The target is an HTH araC/xylS-type domain-containing protein from Pseudomonadota.

Target sequence: MSESTLYHSFRQVTRMSPLQYQKKLRLLEARRLMLAEGLDAATASYRVGYESPSHFSREYSRMFGAPPRADVTQLRGVAAVSATA

Starting nanobody, numbered sequentially along the chain: QVQLVETGGGLVQAGGSLRLSCAASGSTFSIYNMGWFRQAPGKEREFVATIFVSNSSTYYADSVKGRFTISRDNGKNMVYLQMHSLKPEDTAIYYCAARQLLGVSLLDFESYWGQGTQVTVSS

In silico complex, binder last:
């Protein structure tokens, strides 16, 4: 299968390029690392292959709607409220 | 599915004020974190502000903190961005965004953008 054919098939299924899909996977893994393993944003960014925490933060914000710390803090607050209820 | 429509953009002099509105339709509005992003010519779309669904807490980019206020009205399915003390560097297309709080799967993640409204701040 040619690279061009694989590229088009990938876009039809995922609605994104392979590079955009890889970026999405990195950002999801970074989010998991921060939530489940307690890593800070800078450490999580390096773990998933970013060279710059500020670049990571911008891409993270575009995907998740808030910067890493704000997103994680809000999600931890929701989990804590659910546990006490 | 959520559809988002921004209004309220326009031309304003530096130091002026504008209020942007984002009307949401479709799915249940109250389950989404809502936010504003902006994109200046030749630049990437950047975060401006977010308002979380769970406790209505807000978070702002440093460049707009103290000048912009995000708010939401779940009864009207509206999100607002009140902008004061506008600067030429605030010139951009402003986009409303909706994000689902609980989606962690790549295929279950919901995110929606509006078409944008132009804000131009003249010096």
């Amino acid at each position: 299968m040619s690279e061009s054919t694989l590229y088009h098939s990938f876009r039809q299924v995922t609605r994104m390029s392979p590079l955009q899909y890889q970026k999405k996977l990195r950002l999801l893994e970074a989010r998991r690392l921060m939530l489940a393993e307690g890593l800070d944003a800078a450490t999580a960014s390096y773990r998933v292959g970013y060279e710059s925490p500020s670049h990571f933060s911008r891409e993270y914000s575009r995907m998740f709607g808030a910067p890493p710390r704000a997103d994680v803090t809000q999600l931890r607050g929701v989990a804590a409220v659910s546990a006490t209820a | 599915q959520v559809q988002l429509v921004e209004t309220g953009g326009g031309l304003v002099q530096a130091g002026g004020s504008l209020r942007l509105s984002c009307a949401a339709s479709g799915s249940t509005f109250s389950i989404y974190n809502m936010g504003w992003f902006r994109q200046a010519p030749g630049k990437e779309r950047e975060f401006v502000a977010t308002i979380f669904v769970s406790n209505s807490s807000t978070y702002y980019a440093d460049s707009v903190k103290g000048r912009f206020t995000i708010s939401r009205d779940n009864g009207k399915n509206m999100v607002y961005l009140q902008m004061h003390s506008l600067k030429p560097e605030d010139t951009a297309i402003y986009y409303c965004a909706a994000r689902q709080l609980l989606g962690v799967s790549l295929l279950d993640f919901e995110s929606y953008w509006g078409q944008g409204t132009q804000v131009t701040v003249s010096s």

All structures here come from modeling, so every effect on binding is a prediction, not a measurement.

## Valine at 106

Changing the binder's leucine 106 to valine leaves its predicted hold on the target tighter than that of the starting design. In the CDR3 loop, Leu106 rests against the target's Tyr21, Lys24, Leu25 and Leu28. Valine keeps these partners and adds Met16, while the binder's Phe109 gains contact with Leu28. The shorter hydrophobic side chain may let the loop settle closer. This variant becomes the reference, the best design so far and the base for further substitutions.

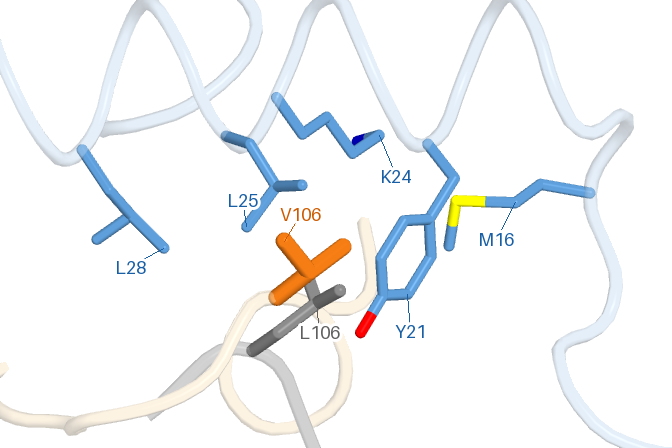
Leucine 106 to valine, with the old side chain in gray, the new one in orange and the target's Met16, Tyr21, Lys24, Leu25 and Leu28 in blue. Each close-up shows one of several predicted models, with close polar atoms joined by dashes; the discussion ignores those that don't recur across predictions.

## Valine at 109

For the phenylalanine 109 to valine variant, predicted affinity declines sharply. The Phe109 ring, also in CDR3, lies against the target's Leu28, Arg31, Met63 and Phe64. With valine there, the binder cannot be placed reliably on the target. Valine is hydrophobic too, but probably too small to span this patch, so Phe109 stays.

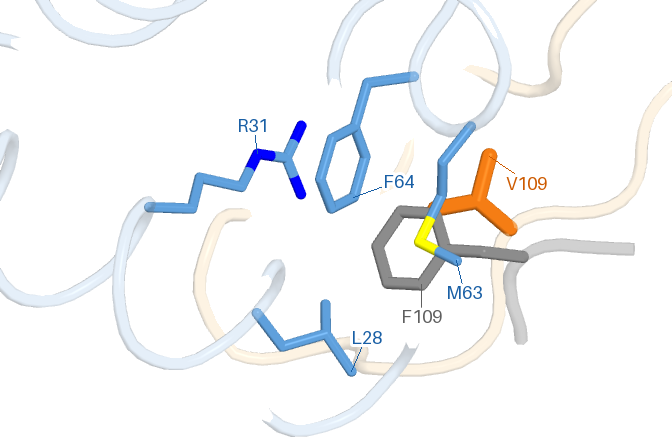
Phenylalanine 109 to valine, shown with the target's Leu28, Arg31, Met63 and Phe64.

## Arginine at 54, asparagine at 107

Put simply, serine 54 to arginine together with leucine 107 to asparagine makes the modeled binder stick less tightly. In CDR2, Ser54 hydrogen-bonds to the target's Gln74, a bond that arginine trades for contact with Val78. In CDR3, Leu107 leans on the target's Thr14, whereas asparagine only grazes Thr14 and Met16. The binder's Arg99 also loses touch with Gly65. Either substitution could be responsible, and neither is kept.

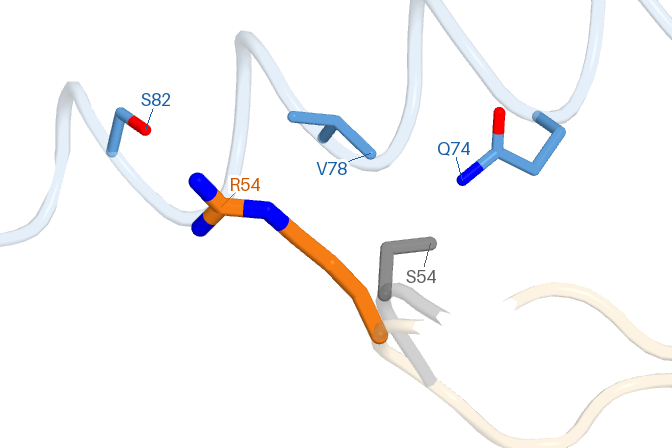
Serine 54 to arginine, shown with the target's Gln74, Val78 and Ser82.

## Threonine at 99

The prediction for arginine 99 to threonine is impaired binding. From CDR3, Arg99 hydrogen-bonds to the target backbone at Arg62 and Met63 and lies against Phe64 and Gly65. Threonine keeps the latter contacts but bonds to the Phe64 backbone instead. The binder's Ser111 takes over the bonds to Arg62 and Met63, and the Phe109 backbone forms one to the target's Lys24. These rearranged contacts do not readily explain the decline. The reference keeps Arg99.

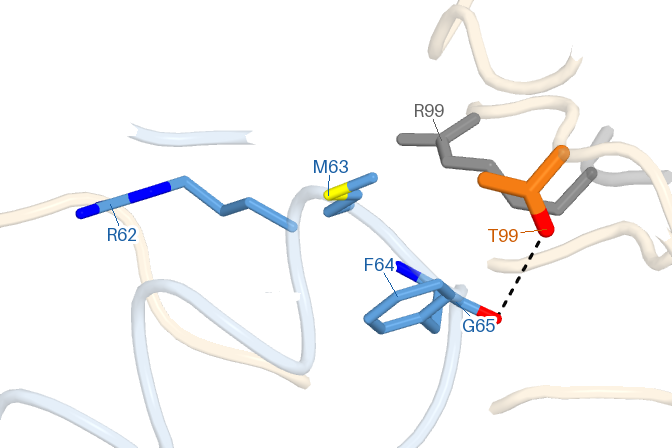
Arginine 99 to threonine, shown with the target's Arg62, Met63, Phe64 and Gly65.

## Threonine at 99, asparagine at 107

Combining arginine 99 to threonine with leucine 107 to asparagine leaves the predicted hold much looser than the reference's. Thr99 again bonds to the target's Phe64 backbone in place of Arg62 and Met63. Asn107 only brushes Thr14 and Met16, and the binder's Val106 loses the target's Leu28. The drop is larger than with Thr99 alone, suggesting that asparagine is costly in this setting, perhaps by loosening the loop's hydrophobic contacts. The pair is discarded.

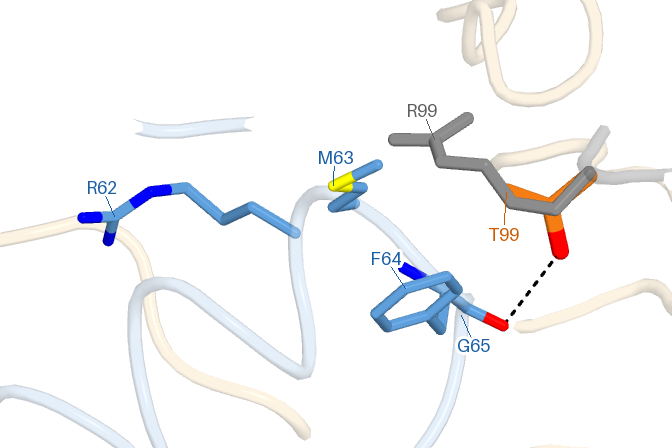
Arginine 99 to threonine in the variant that also carries Asn107, shown with the target's Arg62, Met63, Phe64 and Gly65.

## Serine at 29, threonine at 99

With phenylalanine 29 to serine and arginine 99 to threonine, computed affinity improves. Neither residue at 29, in CDR1, makes lasting contact with the target, and Thr99 retains only a contact with Phe64. The gain appears at the binder's Tyr32, which now hydrogen-bonds to the side chain and backbone of the target's Asp71 and rests against Gln74. Meanwhile the binder's Phe47 lets go of Ala66, and Val106 of Met16 and Tyr21.

Since Thr99 alone fared worse, Ser29 makes the difference in this pairing, possibly by letting CDR1 shift and present Tyr32. Both substitutions join Val106 in the new reference.

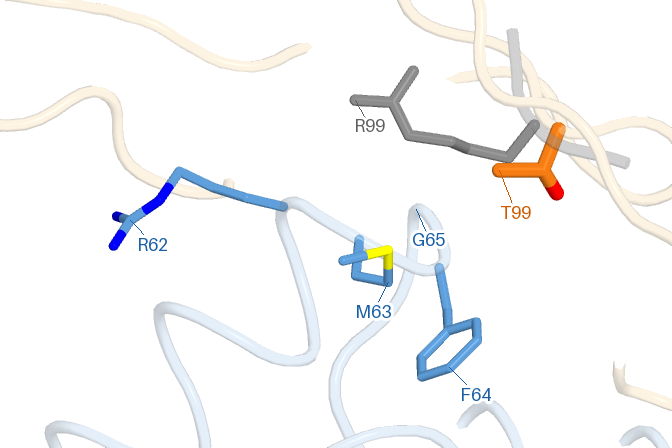
Arginine 99 to threonine in the variant that also carries Ser29, shown with the target's Arg62, Met63, Phe64 and Gly65.

## Arginine at 33, glycine at 111

Asparagine 33 to arginine plus serine 111 to glycine is expected to make the binder stick far less tightly. In the reference, Asn33 of CDR1 hydrogen-bonds to the target's Phe64 backbone and sits against Gly65, while Ser111 of CDR3 bonds to the Met63 backbone. The variant yields no dependable bound structure. Both substitutions replace small polar groups that meet the target's main chain, so this result cannot divide the blame. The reference stands.

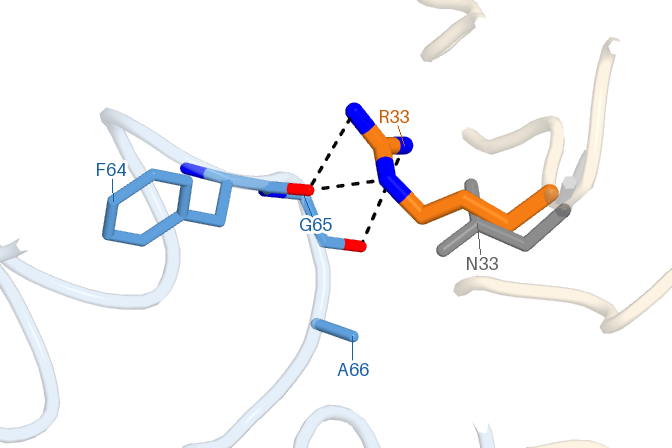
Asparagine 33 to arginine in the variant that also carries Gly111, shown with the target's Phe64, Gly65 and Ala66.

## Lysine at 32

For tyrosine 32 to lysine, the model gives severely impaired binding. Tyr32 hydrogen-bonds to the target's Asp71 and nestles against Gln74 and Leu75. Lysine forms a salt bridge with Asp71, but gives up the ring's contacts and brings a positive charge close to the target's Arg31. The binder's Thr50 also loses Ala66. Repulsion and lost packing probably outweigh the salt bridge, and tyrosine stays.

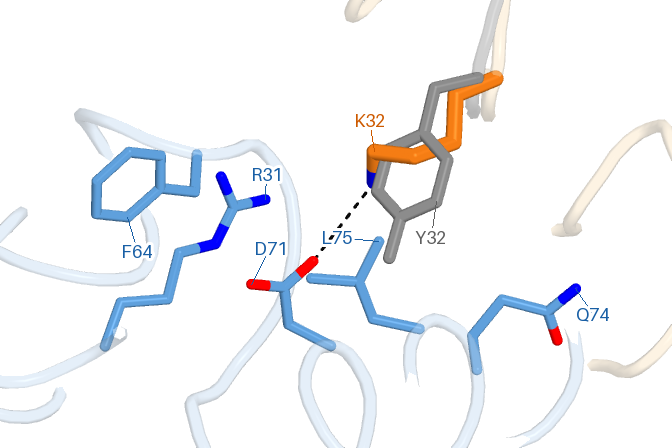
Tyrosine 32 to lysine, shown with the target's Arg31, Phe64, Asp71, Gln74 and Leu75.

## Arginine at 107, valine at 111

Leucine 107 to arginine with serine 111 to valine greatly loosens the modeled hold. In this reference, Leu107 touches the target's Leu28 and Ser111 bonds to the Met63 backbone. The variant has no trustworthy placement on the target. Arginine could be repelled by the target's nearby Arg31 and Arg32, and valine has no hydroxyl for the bond, but the two effects cannot be separated. Neither substitution is carried forward.

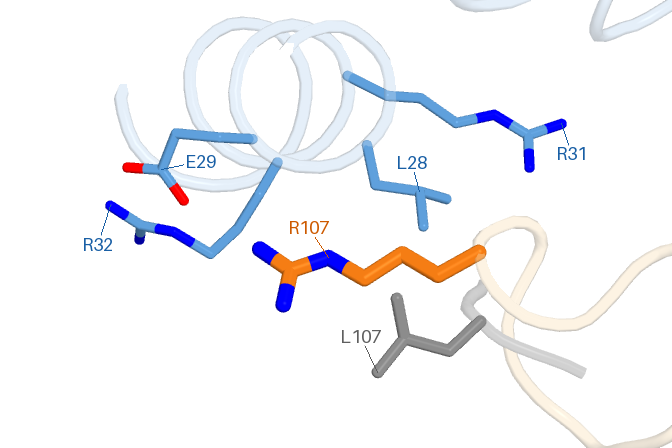
Leucine 107 to arginine, with the variant overlaid on the reference's pose beside the target's Leu28, Glu29, Arg31 and Arg32.

## Leucine at 33

For the asparagine 33 to leucine variant, expected affinity falls steeply. Leucine is close to asparagine in size but lacks the amide that bonds to the target's Phe64 backbone beside Gly65. The model no longer settles on a convincing complex, which suggests that filling the space is not enough without the right polar group. Asn33 is retained.

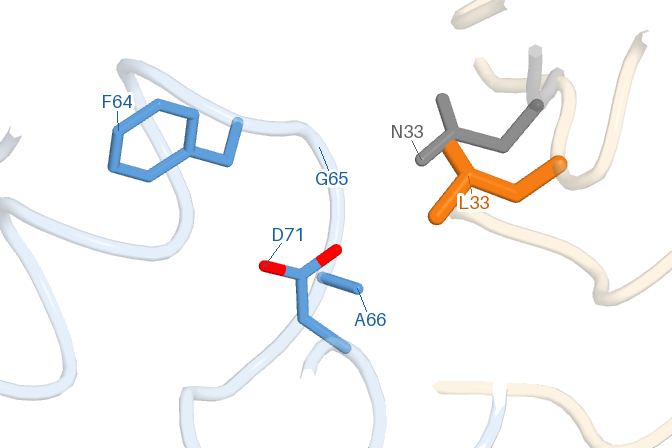
Asparagine 33 to leucine, shown with the target's Phe64, Gly65, Ala66 and Asp71.

## Arginine at 32

Tyrosine 32 to arginine makes the binder stick less tightly in the prediction. Like lysine, arginine forms a salt bridge with the target's Asp71, sits close to the positive Arg31 and loses the ring's contacts with Gln74 and Leu75. The binder's Tyr59 gains a hydrogen bond to Gln74, but Ser54 loses its own, and Thr50 and Phe52 part from Ala66 and Ala70, respectively. The penalty is milder than with lysine, but a positive charge again seems a poor replacement for the ring. The reference is unchanged.

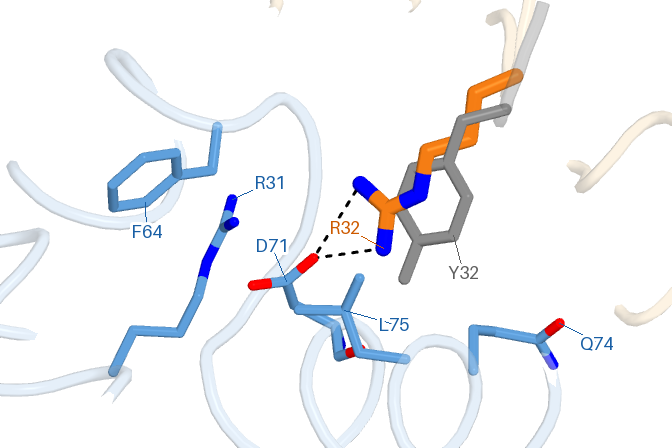
Tyrosine 32 to arginine, shown with the target's Arg31, Phe64, Asp71, Gln74 and Leu75.

## Serine at 32

The computed result for tyrosine 32 to serine is impaired binding. Serine has a hydroxyl, but it is apparently too short to reach the target's Asp71, Gln74 or Leu75, and it makes no persistent contact. The binder's Phe52 also loses Ala70. With no added charge to blame, this suggests that the large ring itself contributes. Tyr32 remains.

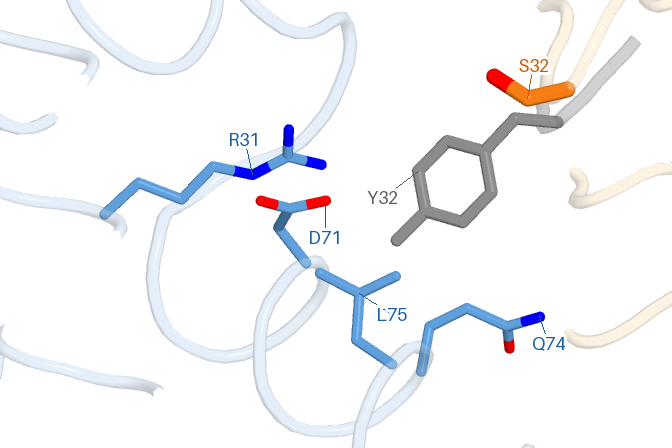
Tyrosine 32 to serine, shown with the target's Arg31, Asp71, Gln74 and Leu75.

## Arginine at 33

On its own, asparagine 33 to arginine leaves the predicted hold far looser. No reliable complex emerges, so this substitution is enough to account for the earlier result with Gly111. Arginine can donate hydrogen bonds, but is probably too long for the spot Asn33 occupies against the target's Phe64 and Gly65. Together with the leucine result, this points to a need for both compactness and polarity. The variant is set aside.

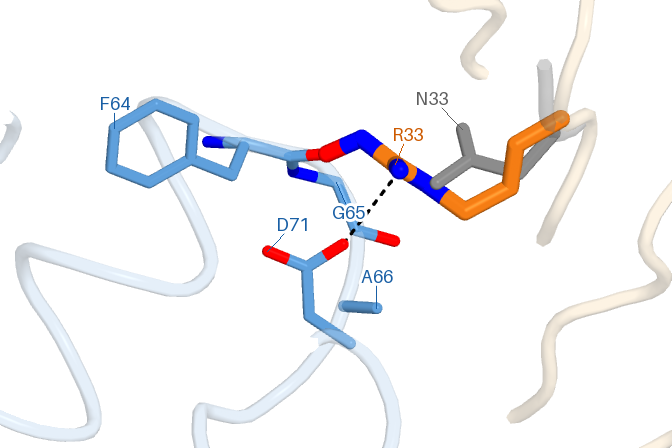
Asparagine 33 to arginine, shown with the target's Phe64, Gly65, Ala66 and Asp71.

## Tyrosine at 52, aspartate at 55

With phenylalanine 52 to tyrosine and asparagine 55 to aspartate, both in CDR2, modeled affinity declines. Phe52 covers the target's Ala66, Ala70 and Gln74, while tyrosine holds only Gln74. Asp55 preserves the hydrogen bond that Asn55 makes to Gln74. Elsewhere in the binder, Phe47 regains Ala66, but Thr50 loses it and Tyr32 loses its bonds to Asp71. The added hydroxyl may fit poorly against the alanines, though the new negative charge could also be responsible. Neither is adopted.

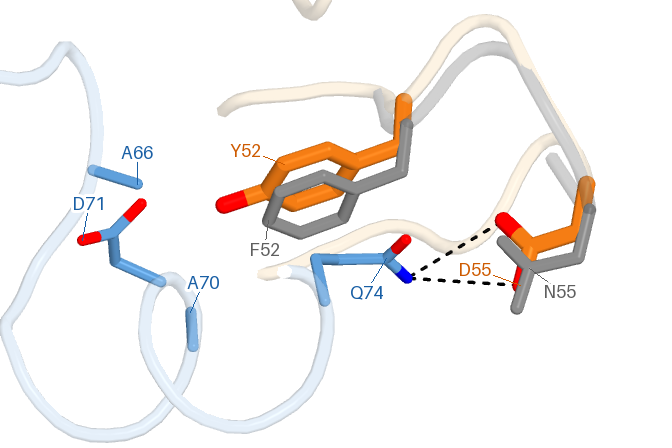
Phenylalanine 52 to tyrosine and asparagine 55 to aspartate, shown with the target's Ala66, Ala70, Asp71 and Gln74.

## Aspartate at 111

In short, serine 111 to aspartate is predicted to make the binder stick much less tightly. Serine's hydroxyl can donate a hydrogen bond to the target's Met63 backbone, which a charged aspartate cannot, and Asp111 finds no stable partner. The binder's Phe109 also loses Met63, and the Arg45 backbone loses its bond to Arg62. New contacts from the binder's Phe47 to Gly65 and Leu101 to Val78 evidently do not compensate. Ser111 stays.

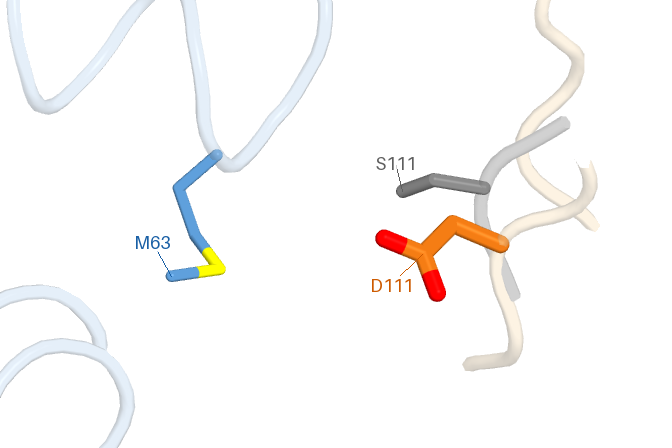
Serine 111 to aspartate, shown with the target's Met63.

## Tryptophan at 32

For tyrosine 32 to tryptophan, the prediction is essentially unaltered binding. Tryptophan keeps a hydrogen bond to the target's Asp71 side chain, though not its backbone, and extends the contacts with Gln74 and Leu75 to Val78. The binder's Ser57 and Tyr59 gain bonds to Gln74, while Ser54 loses its bond and Phe52 loses Ala70. An uncharged aromatic that can donate a hydrogen bond seems to supply what lysine, arginine and serine could not. With no clear gain, the reference keeps tyrosine.

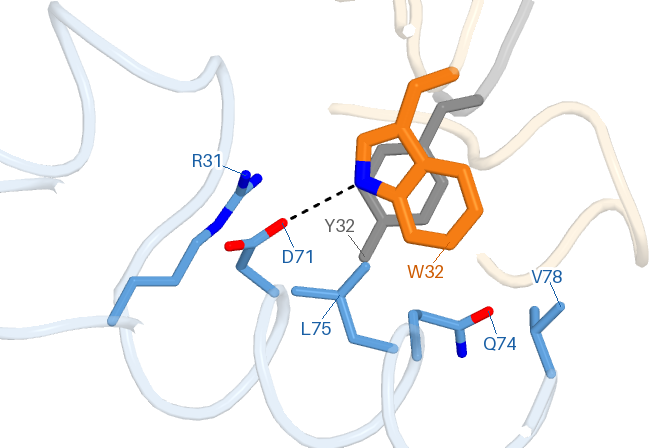
Tyrosine 32 to tryptophan, shown with the target's Arg31, Asp71, Gln74, Leu75 and Val78.

## Isoleucine at 107

Leucine 107 to isoleucine leaves the computed hold about as it was. Leucine rests on the target's Leu28, whereas its isomer only skims Lys24 and Leu28. The lighter contact has no evident cost, so close hydrophobic packing here is probably not essential. The reference does not change.

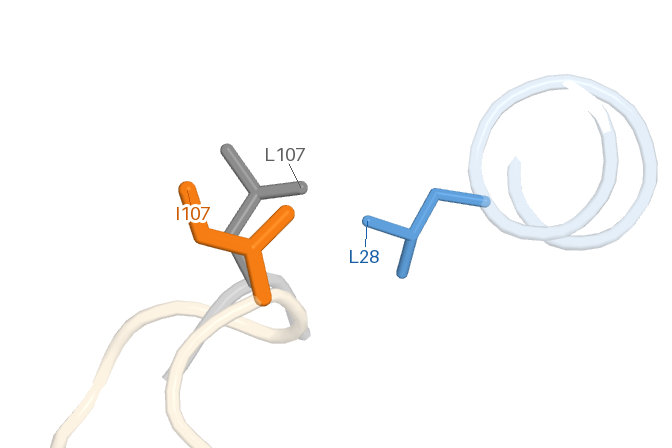
Leucine 107 to isoleucine, shown with the target's Leu28.

## Glycine at 54

For the serine 54 to glycine variant, predicted affinity holds roughly steady. Removing the side chain removes its hydrogen bond to the target's Gln74, while the binder's Thr50 gains one to the Gly65 backbone. The serine's bond appears dispensable, or at least easily offset, so its loss may not explain the earlier decline with Arg54 and Asn107. Ser54 stays in the reference.

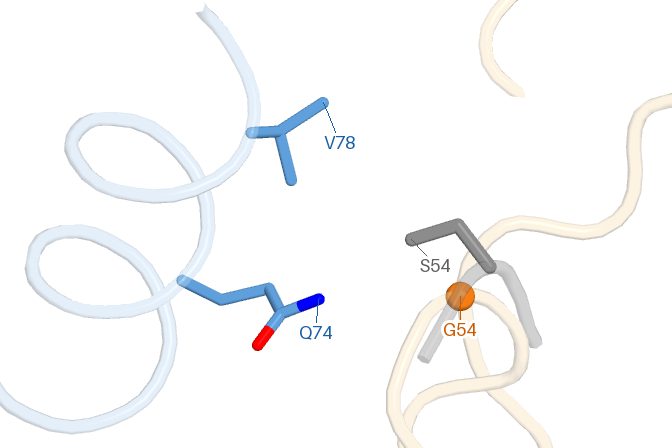
Serine 54 to glycine, shown with the target's Gln74 and Val78.

## Asparagine at 107

Leucine 107 to asparagine makes the modeled binder stick more tightly than the reference. Both side chains lie against the target's Leu28, so the contacts do not explain the gain. Context seems to matter: the earlier, weaker variants carrying Asn107 still had Phe29, and the asparagine hovered near the target's Thr14 and Met16. With Ser29 and Thr99 in place, it meets a different part of the surface. The substitution is kept.

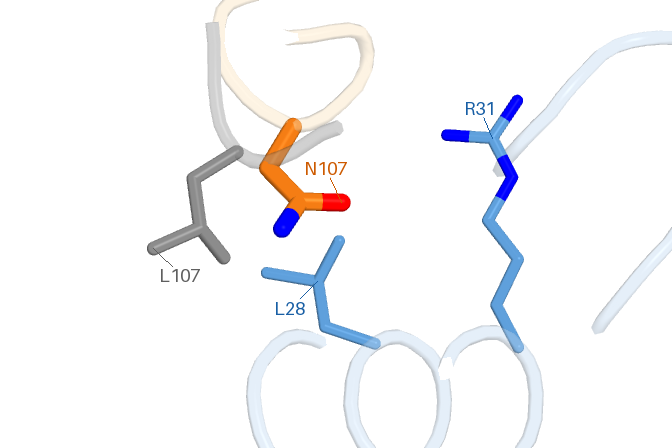
Leucine 107 to asparagine, shown with the target's Leu28 and Arg31.

## What this target wants

The best design overall carries phenylalanine 29 to serine, arginine 99 to threonine, leucine 106 to valine and leucine 107 to asparagine. It is predicted to bind far better than the starting nanobody, and its interface is modeled with confidence.

Final sequence: QVQLVETGGGLVQAGGSLRLSCAASGSTSSIYNMGWFRQAPGKEREFVATIFVSNSSTYYADSVKGRFTISRDNGKNMVYLQMHSLKPEDTAIYYCAATQLLGVSVNDFESYWGQGTQVTVSS

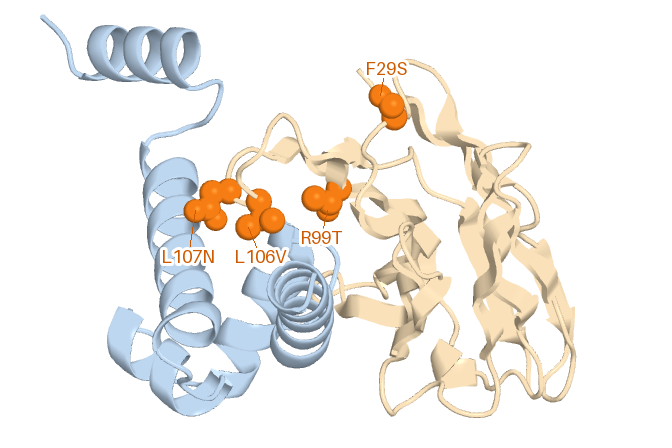
The whole final complex, with the target in pale blue, the binder in pale orange and the side chains that differ from the start as orange spheres.

The predictions favor aromatic rings on the target's helices. The binder's Phe109 covers Lys24, Met63 and Phe64, and valine is no substitute. Position 32 suits tyrosine or tryptophan, which bond to the target's Asp71 while lying against Gln74 and Leu75. The binder's Phe52 and Tyr59 cover the stretch from Ala66 to Ala70, although Phe52 was changed only in a pair and Tyr59 not at all.

Along the target's backbone at Met63 and Phe64, the models favor small, neutral hydrogen-bonding side chains, above all the binder's Asn33 and Ser111. Thr99 also bonds there, but came out ahead only alongside Ser29, which makes no steady contact itself. Near the target's Leu28 and Arg31, they favor the compact Val106 and, with Ser29 and Thr99 present, Asn107. Position 54 tolerates glycine.

The binder's framework contributes too, though it was never varied. Glu44 forms salt bridges with the target's Arg58 and Arg62, Phe37, Trp113 and the Arg45 backbone also meet Arg62, and Phe47 rests on Pro67.

The predictions argue against a positive charge or a very short side chain at binder position 32, a long or nonpolar one at 33, a small replacement for the ring at 109, and a negative charge at 111.